A shallow patch of helix and loop poses an awkward chemical problem: small nonpolar side chains offer little to grip, while the charged and polar groups among them are already well served by water. The target, a bacterial ABM domain-containing protein, presents such a patch to a helical minibinder of 63 residues. Every structure and every judgment of binding here is a computational prediction, not a measurement.

Target sequence: MIVVAGNIFIPAEKRAACLEATATLQQATRDKEPGCLAYVFGADPCRDDVIAVYELWETPPDLAAHFLHPNYTNMRAKLGEMGITGADVKKYRVDAVAPVYNSDQIATVDF

Starting binder: SMDLTDEQRKIIARALEEIIIRLNEFIFSEGGKDPEVAEEVQDIIEDLLPIYRDLLKELERRQ

Co-folded model of the target and the binder:
Amino acid sequence: MIVVAGNIFIPAEKRAACLEATATLQQATRDKEPGCLAYVFGADPCRDDVIAVYELWETPPDLAAHFLHPNYTNMRAKLGEMGITGADVKKYRVDAVAPVYNSDQIATVDF
Amino acid sequence: SMDLTDEQRKIIARALEEIIIRLNEFIFSEGGKDPEVAEEVQDIIEDLLPIYRDLLKELERRQ
């Protein structure tokens, strides 16, 4: 399981149009690509020049295929066209997953 | 299903990766400006990706 998360930077006046222009590609990624468990590029409510990125992929092969998928290449092209200025997006290899709340509904760091 | 060695799986996966990269480059070039041609090339990529994904999953499972 791989988490892809971070920030994309864009002039504040271009962000809304960028998110609207990529919405169909985000939906297509969720709908068509095996192993896509989450895929969202959204507005950071505290930084008007930031698009927050969260993706979840079941396996490394699923993410590898995504990097070759037309949805990914079209998404990269559209983001560039809409005027992104940079990115700080990382991948995280997950060895364990647990709910934030335990069976007693208490937030815990335990797995 | 094919009875492949891990070395054969790696070779085929690398070849598919290169083919798909070149097909994506074609879509963004003059050849992709025809919507019918672009759609046909995207369909080819989408046919190749399950094969590529399955080869990588088999290699990962054997590690």
């Amino acid at each position: 399981m791989i988490v892809v998360a971070g920030n994309i930077f864009i002039p504040a006046e271009k962000r809304a149009a960028c998110l609207e222009a990529t919405a169909t590609l985000q939906q297509a990624t969720r709908d068509k690509e095996p192993g896509c468990l989450a895929y969202v590029f959204g507005a950071d409510p505290c930084r008007d020049d930031v698009i927050a990125v969260y993706e979840l992929w079941e396996t490394p092969p699923d993410l590898a295929a995504h990097f070759l998928h037309p949805n990914y290449t079209n998404m990269r092209a559209k983001l560039g066209e809409m005027g992104i200025t940079g990115a700080d997006v990382k991948k995280y290899r997950v060895d364990a997953v647990a709910p934030v709340y335990n069976s007693d509904q208490i937030a815990t760091v335990d797995f | 299903s094919m009875d492949l060695t891990d070395e054969q799986r790696k070779i085929i996966a690398r070849a598919l990766e290169e083919i798909i990269i070149r097909l994506n480059e074609f879509i963004f070039s003059e050849g992709g400006k025809d919507p019918e041609v672009a759609e046909e090339v995207q369909d080819i990529i989408e046919d190749l990706l399950p094969i590529y994904r399955d080869l990588l999953k088999e290699l990962e499972r054997r590690q």

The binder's first helix lies against the target's Leu68, Thr73 and Ala77. Its second runs from the target's Pro70 past Ala65 to Pro60, pairing charges with Lys32 and Asp62. Each round makes replacements in the incumbent, the best binder so far.

Round 1 makes Glu46Asp, Arg53His and Lys57Asp. Glu46 forms a salt bridge with the target's Lys32, and both basic residues pair with its Asp62. The change is predicted to hurt binding badly. No reliable pose emerges, plausibly because two positive partners of Asp62 disappear and a like charge arrives.

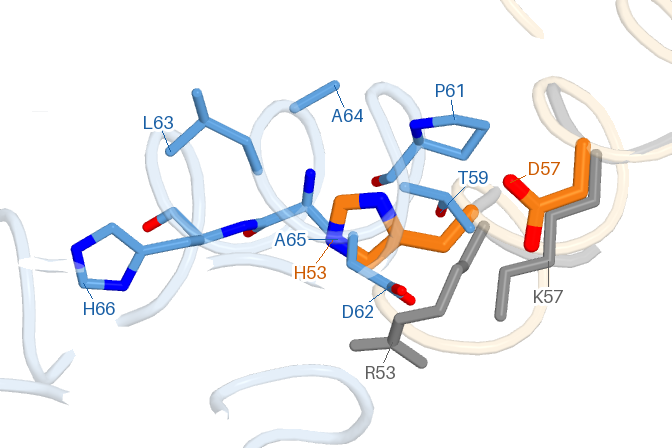
Arg53His and Lys57Asp near target Pro61 and Asp62, overlaid on the earlier pose, with old side chains gray, new ones orange and target residues blue. Here and below, any dashes link polar atoms that lie close in one sampled model; only those that persist from model to model count as bonds in the text.

Round 2 brings Asn24Val, Ile45Leu and Glu60Ala. Asn24 hydrogen-bonds to the target's Leu68 backbone and Thr73, Ile45 rests on its Pro70, and Glu60 on its Pro60 and Pro61. Predicted affinity comes out far behind the incumbent's. The model cannot place the variant securely; valine's inability to make asparagine's hydrogen bonds is one possible cause.

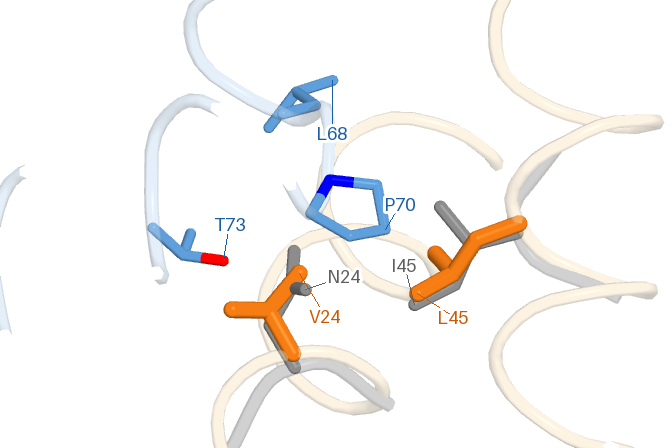
Asn24Val and Ile45Leu near target Leu68, Pro70 and Thr73, overlaid on the earlier pose.

Round 3 revisits the hydrogen-bonding Asn24 and the proline-facing Glu60 with Asn24Leu and Glu60His. The variant is expected to bind much worse. Its placement is uncertain. Leucine resembles asparagine in shape but lacks the amide, which may matter, although the histidine could equally be responsible.

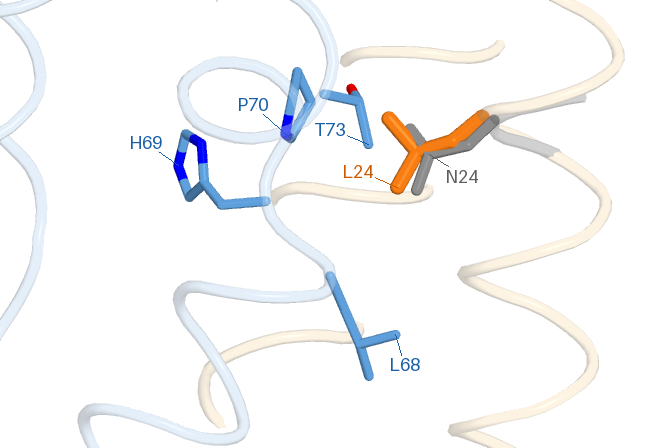
Asn24Leu near target Leu68 and Thr73, overlaid on the earlier pose.

Round 4 pairs Glu46Ser with Tyr52Asp. Glu46 reaches the target's Lys32 and His69, while Tyr52 covers its Ala64, Ala65 and Leu68. The pair likely makes a far looser binder. No dependable complex is found. Serine forfeits the salt bridge, and a small carboxylate is probably a poor cover for nonpolar surface.

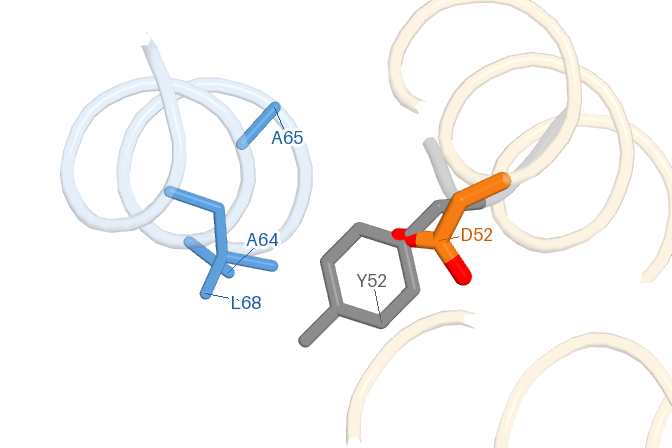
Tyr52Asp beside target Ala64, Ala65 and Leu68.

Round 5 introduces Gln42Arg and Glu60Arg, where the old residues touch the target's Pro70 and its Pro60 and Pro61, respectively. The change is computed to hurt binding severely. With no settled pose, the cause is unclear, though the added bulk or positive charge may be unwelcome.

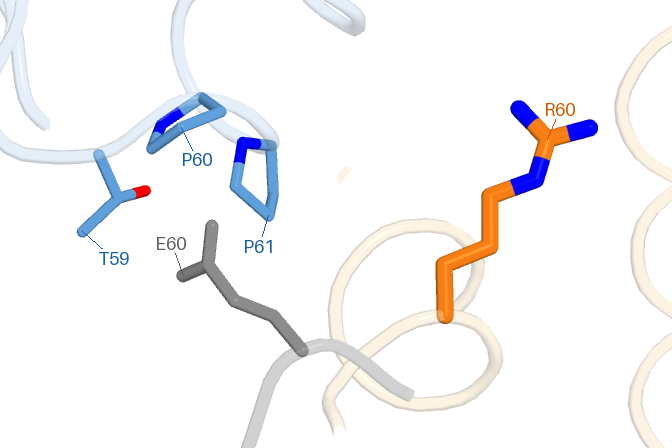
Glu60Arg near target Pro60 and Pro61, overlaid on the earlier pose.

Round 6 makes Phe28Met and Gln42Glu. Phe28 lies on the target's Thr73 and Ala77, and Gln42 on its Pro70. Predicted affinity comes out ahead, and the variant becomes the incumbent. Met28 keeps only Thr73, and Glu42 stays on Pro70. These contacts do not explain the gain, and neither replacement can claim it alone.

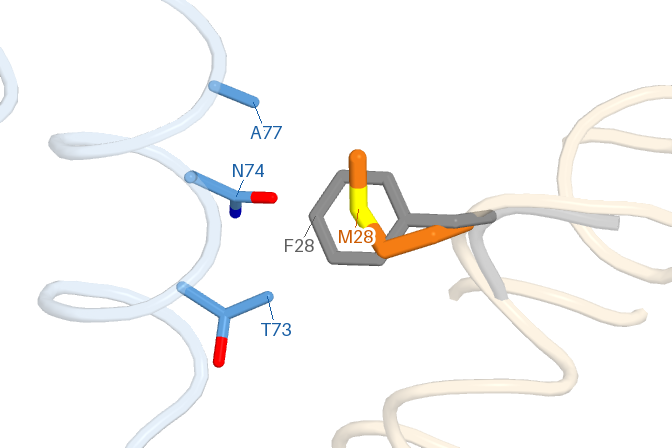
Phe28Met beside target Thr73, Asn74 and Ala77.

Round 7 combines Glu17Gln and Ile20Met, both at contacts with the target's Leu68, with Glu46Asp, at the contact with its Lys32 and His69. The variant is predicted to bind worse. Gln17 and Met20 still touch Leu68, and Asp46 keeps the salt bridge but loses His69. The shorter acid may lack the reach to serve both partners.

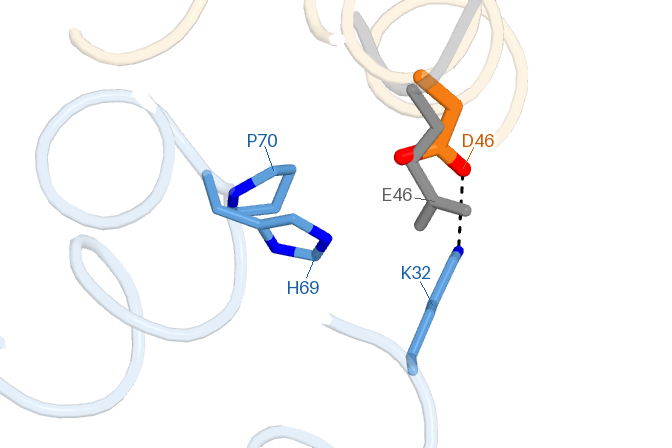
Glu46Asp near target Lys32 and His69.

Round 8 makes Glu17Leu, Ile21Val and Tyr52Glu, replacing three residues that surround the target's Leu68. Together they likely make the binder far looser. The pose becomes unreliable. As in round 4, an acid replaces the aromatic ring, suggesting that this nonpolar patch needs its cover.

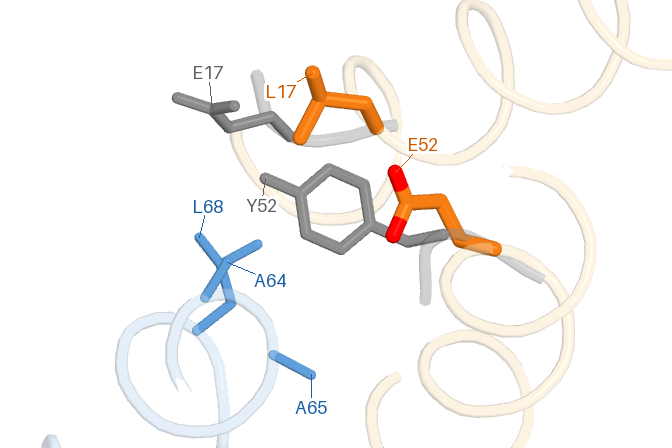
Tyr52Glu and Glu17Leu around target Ala64, Ala65 and Leu68.

Round 9 brings Asn24His, Glu42Leu and Arg53Lys. Asn24 bonds to the target's Leu68 backbone, Glu42 touches its Pro70, and Arg53 spans its Pro34, Pro61, Asp62 and Ala65. The change hurts predicted binding. The binder adopts a different pose: His24 lies on Ala64, Ala65 and Leu68 without the hydrogen bond, Leu42 has no lasting contact, and Lys53 keeps only the Asp62 salt bridge. Charge pairing alone seems insufficient to hold the original arrangement.

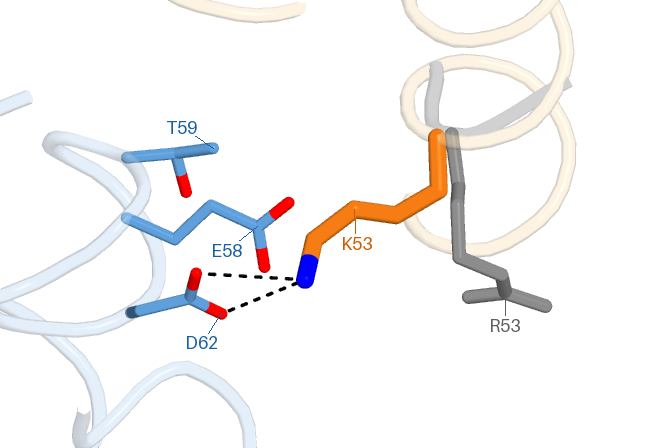
Arg53Lys near target Glu58, Thr59 and Asp62, with the old binder overlaid on the new pose.

Round 10 makes Asp3Glu, Ile27Arg and Leu56Gly. Of the old residues, only Leu56 steadily touches the target, at Pro61. Computed affinity comes out ahead, giving a new incumbent. Arg27 lies along the target's Pro70 and hydrogen-bonds to that residue's backbone, Thr73 and Asn74. Glu3 stays clear, Gly56 only grazes Pro61, and Met28 loses its hold on Thr73. Arginine's reach and hydrogen-bond donors are the likeliest explanation, though it is not tested alone.

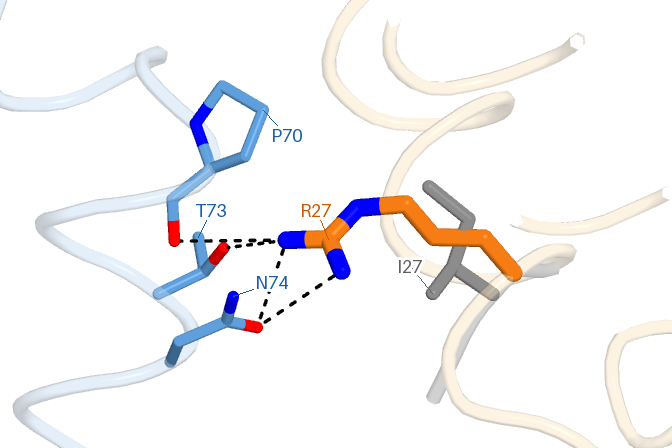
Ile27Arg beside target Pro70, Thr73 and Asn74.

Round 11 introduces Glu18Asp, Pro35Glu and Glu40Ala, at positions without steady target contact. The variant is predicted to bind about as well, and the incumbent stays. The new side chains also remain off the interface, which fits the unchanged result.

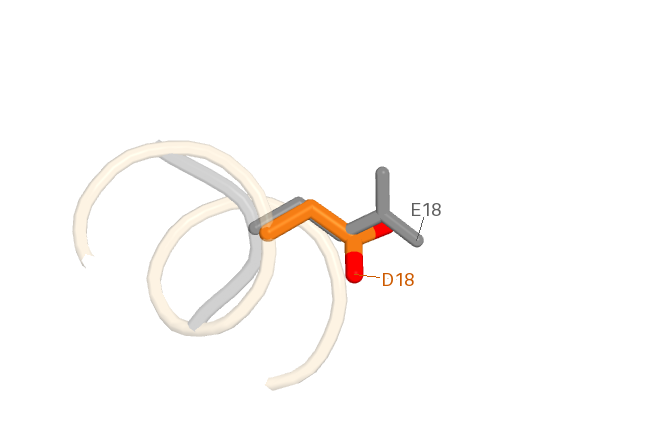
Glu18Asp, with no target residue close enough to draw.

Round 12 repeats Pro35Glu and Glu40Ala alongside Pro50Asp; Pro50 likewise has no steady target contact. The set likely makes a tighter binder and is carried forward. None of the new residues engages the target, but the binder's Glu46 gains a hydrogen bond to target His69, while its Glu17 loses its packing on Leu68 and its Asn24 leaves Thr73. Comparison with round 11 points toward Pro50Asp, although Glu18Asp is also absent here. Removing a mid-helix proline restores a backbone NH and may let the second helix sit better.

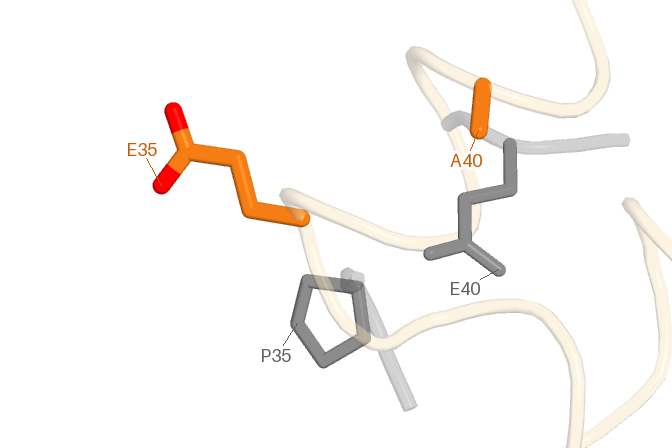
Pro35Glu and Glu40Ala, with no target residue close enough to draw.

Round 13 pairs Ile21Lys with Asn24Gln. Ile21 rests against the target's Leu68, and Asn24 bonds to its backbone. The change is predicted to hurt binding. Lys21 still touches Leu68, and Gln24 keeps the backbone bond while adding Pro70 and a hydrogen bond to Thr73. The extra contacts do not explain a loss; placing a charge beside leucine may outweigh them.

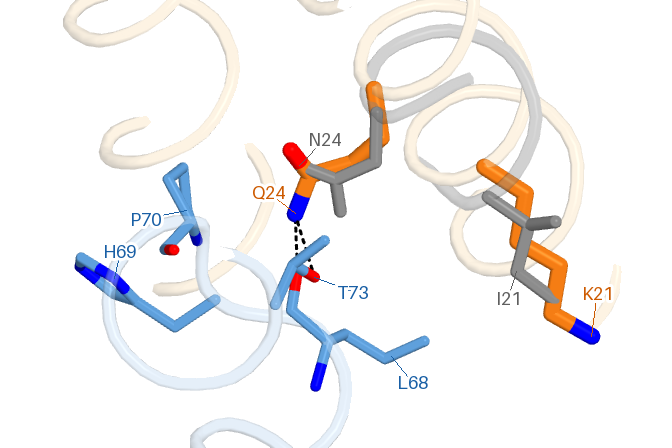
Asn24Gln and Ile21Lys near target Leu68, Pro70 and Thr73.

Round 14 makes Glu17Asp, Met28Gln and Glu46Val. Glu17 and Met28 merely brush the target, whereas Glu46 hydrogen-bonds to its His69. Modelled affinity comes out behind. Asp17 meets target Leu68, Gln28 skims Thr73, and the binder's Arg53 recovers a salt bridge to Asp62 that had lapsed. Val46, however, hardly reaches His69, and that lost hydrogen bond is a plausible cost.

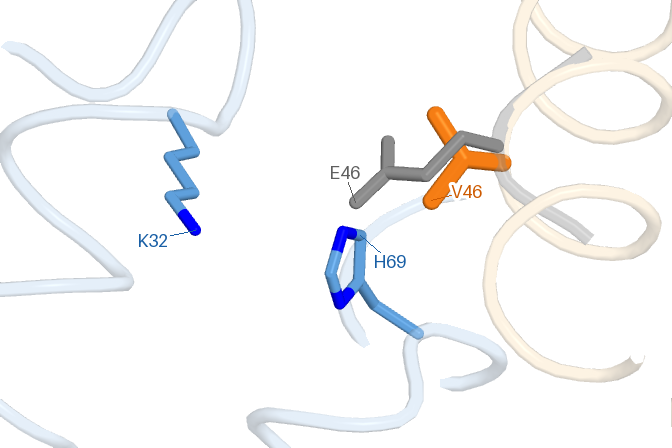
Glu46Val near target Lys32 and His69.

Round 15 brings Asn24Gln, Glu42Lys and Lys57Pro. The old residues meet the target's Leu68 backbone, its Pro70, and its Pro61 and Asp62, respectively. The variant is expected to bind far worse. No trustworthy pose remains. Proline removes a salt bridge and may distort the helix, while position 42 again turns positive, as in round 5.

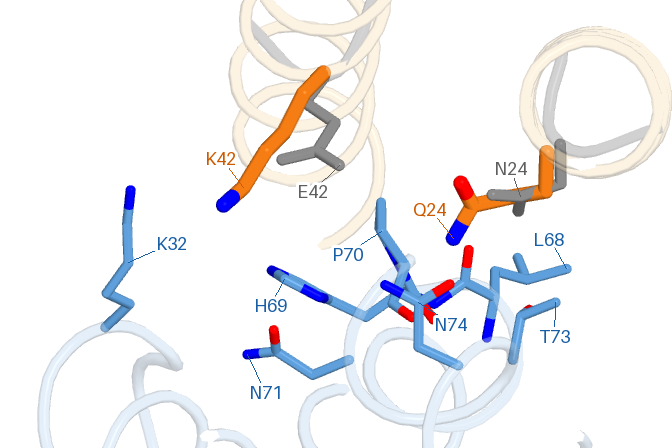
Asn24Gln and Glu42Lys near target Lys32, Leu68 and Pro70, overlaid on the earlier pose.

Round 16 makes Arg27His, Leu49Phe and Glu60Arg. Arg27 holds the target's Pro70 and Asn74, Leu49 fits among its Ala65, Leu68 and His69, and Glu60 touches its Pro60 and Pro61. The set likely leaves a much looser binder. Its position is unresolved; histidine may be too short to reach Asn74, and phenylalanine may crowd the center.

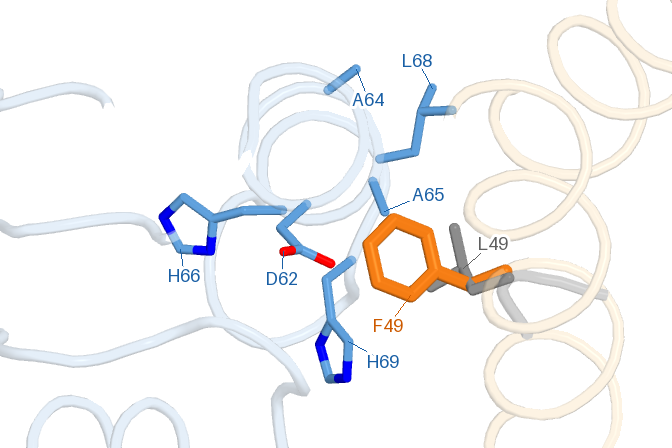
Leu49Phe near target Ala65, Leu68 and His69, overlaid on the earlier pose.

Round 17 pairs Asn24Leu, at the bond to the target's Leu68 backbone, with Ile45Trp, at the contact with its Pro70. The change is predicted to hurt binding greatly. The model finds no convincing fit. Leucine cannot supply the hydrogen bond, and tryptophan may be too large to lie against the proline.

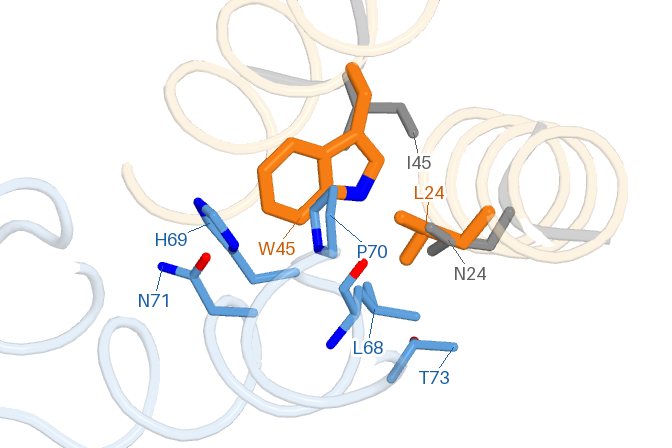
Asn24Leu and Ile45Trp near target Leu68 and Pro70, overlaid on the earlier pose.

Round 18 makes Arg27Ile, Arg53Phe and Lys57Ser. Arg27 bonds to the target's Asn74, Arg53 lies on its Pro34 and Ala65, and Lys57 pairs with its Asp62. Predicted affinity comes out far behind. No stable arrangement is identified, probably because the Asn74 bond and both positive charges near Asp62 vanish together.

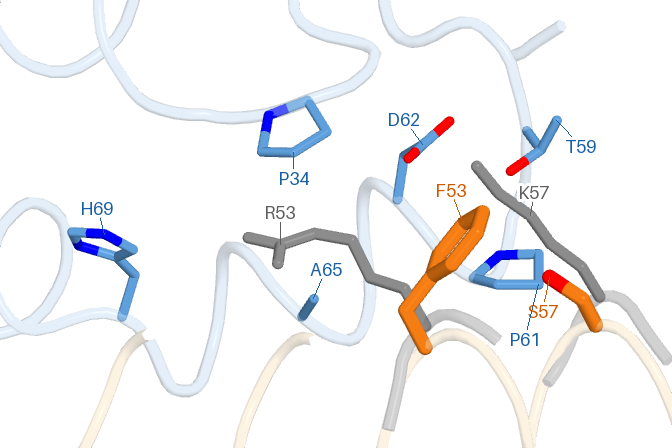
Arg53Phe and Lys57Ser near target Pro34, Asp62 and Ala65.

Round 19 combines Leu49Ala with Lys57Gln. Leu49 contacts the target's Ala65, Leu68 and His69, and Lys57 its Pro61 and Asp62. The variant is computed to bind worse. Ala49 scarcely touches Ala65, and Gln57 trades the salt bridge for hydrogen bonds to target Thr59 and Asp62. The binder's Glu17, Asn24 and Glu46 gain packing, but Ile21 leaves Leu68 and Glu46 loses its bond to His69. A central gap and a lost charge could each contribute.

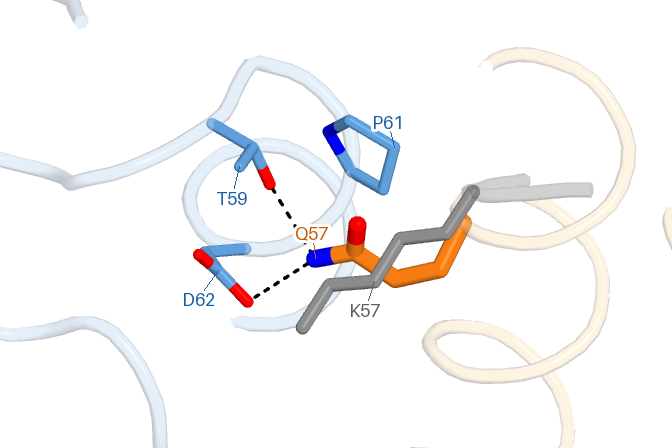
Lys57Gln beside target Thr59, Pro61 and Asp62.

The best design is the incumbent from round 12, carrying Asp3Glu, Ile27Arg, Phe28Met, Pro35Glu, Glu40Ala, Gln42Glu, Pro50Asp and Leu56Gly. It is predicted to bind far better than the start, with a confidently modelled interface.

Final binder: SMELTDEQRKIIARALEEIIIRLNEFRMSEGGKDEEVAEAVEDIIEDLLDIYRDLGKELERRQ

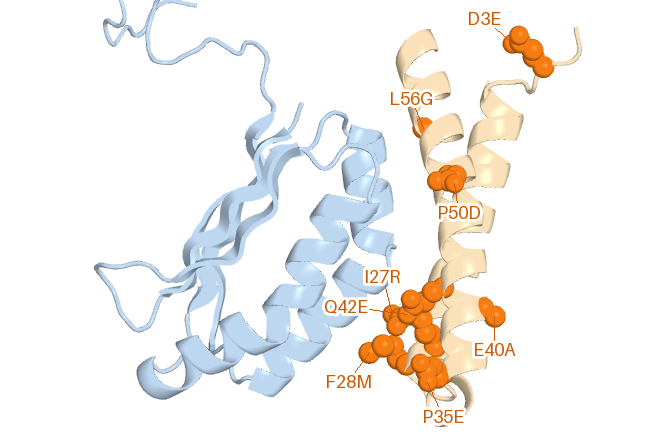
The final complex, with the target pale blue, the binder pale orange, and side chains that differ from the start as orange spheres.

Because replacements always come in groups, the preference at any one position remains an inference. The predictions favor a nonpolar center: the binder's Ile20, Ile21, Leu49 and Tyr52 around the target's Leu68, the last two also covering Ala65, with Ile45 against Pro70. Position 49 appears to need a medium-sized side chain, and position 52 a broad, uncharged one.

Around that center, the predictions favor polar groups of the right length: the binder's Asn24 for the target's Leu68 backbone, Arg27 for Pro70 and Asn74, and Glu46 for His69. They favor Arg53 across the target's Pro34 and Ala65, Lys57 paired with its Asp62, and glutamates at binder positions 42 and 60 beside its prolines. They also lean toward a second helix without proline at position 50. They disfavor replacing Asn24, shortening Glu46, putting acids at 52 or 57, adding positive charge at 42 or 60, and forcing large rings into 45 or 49.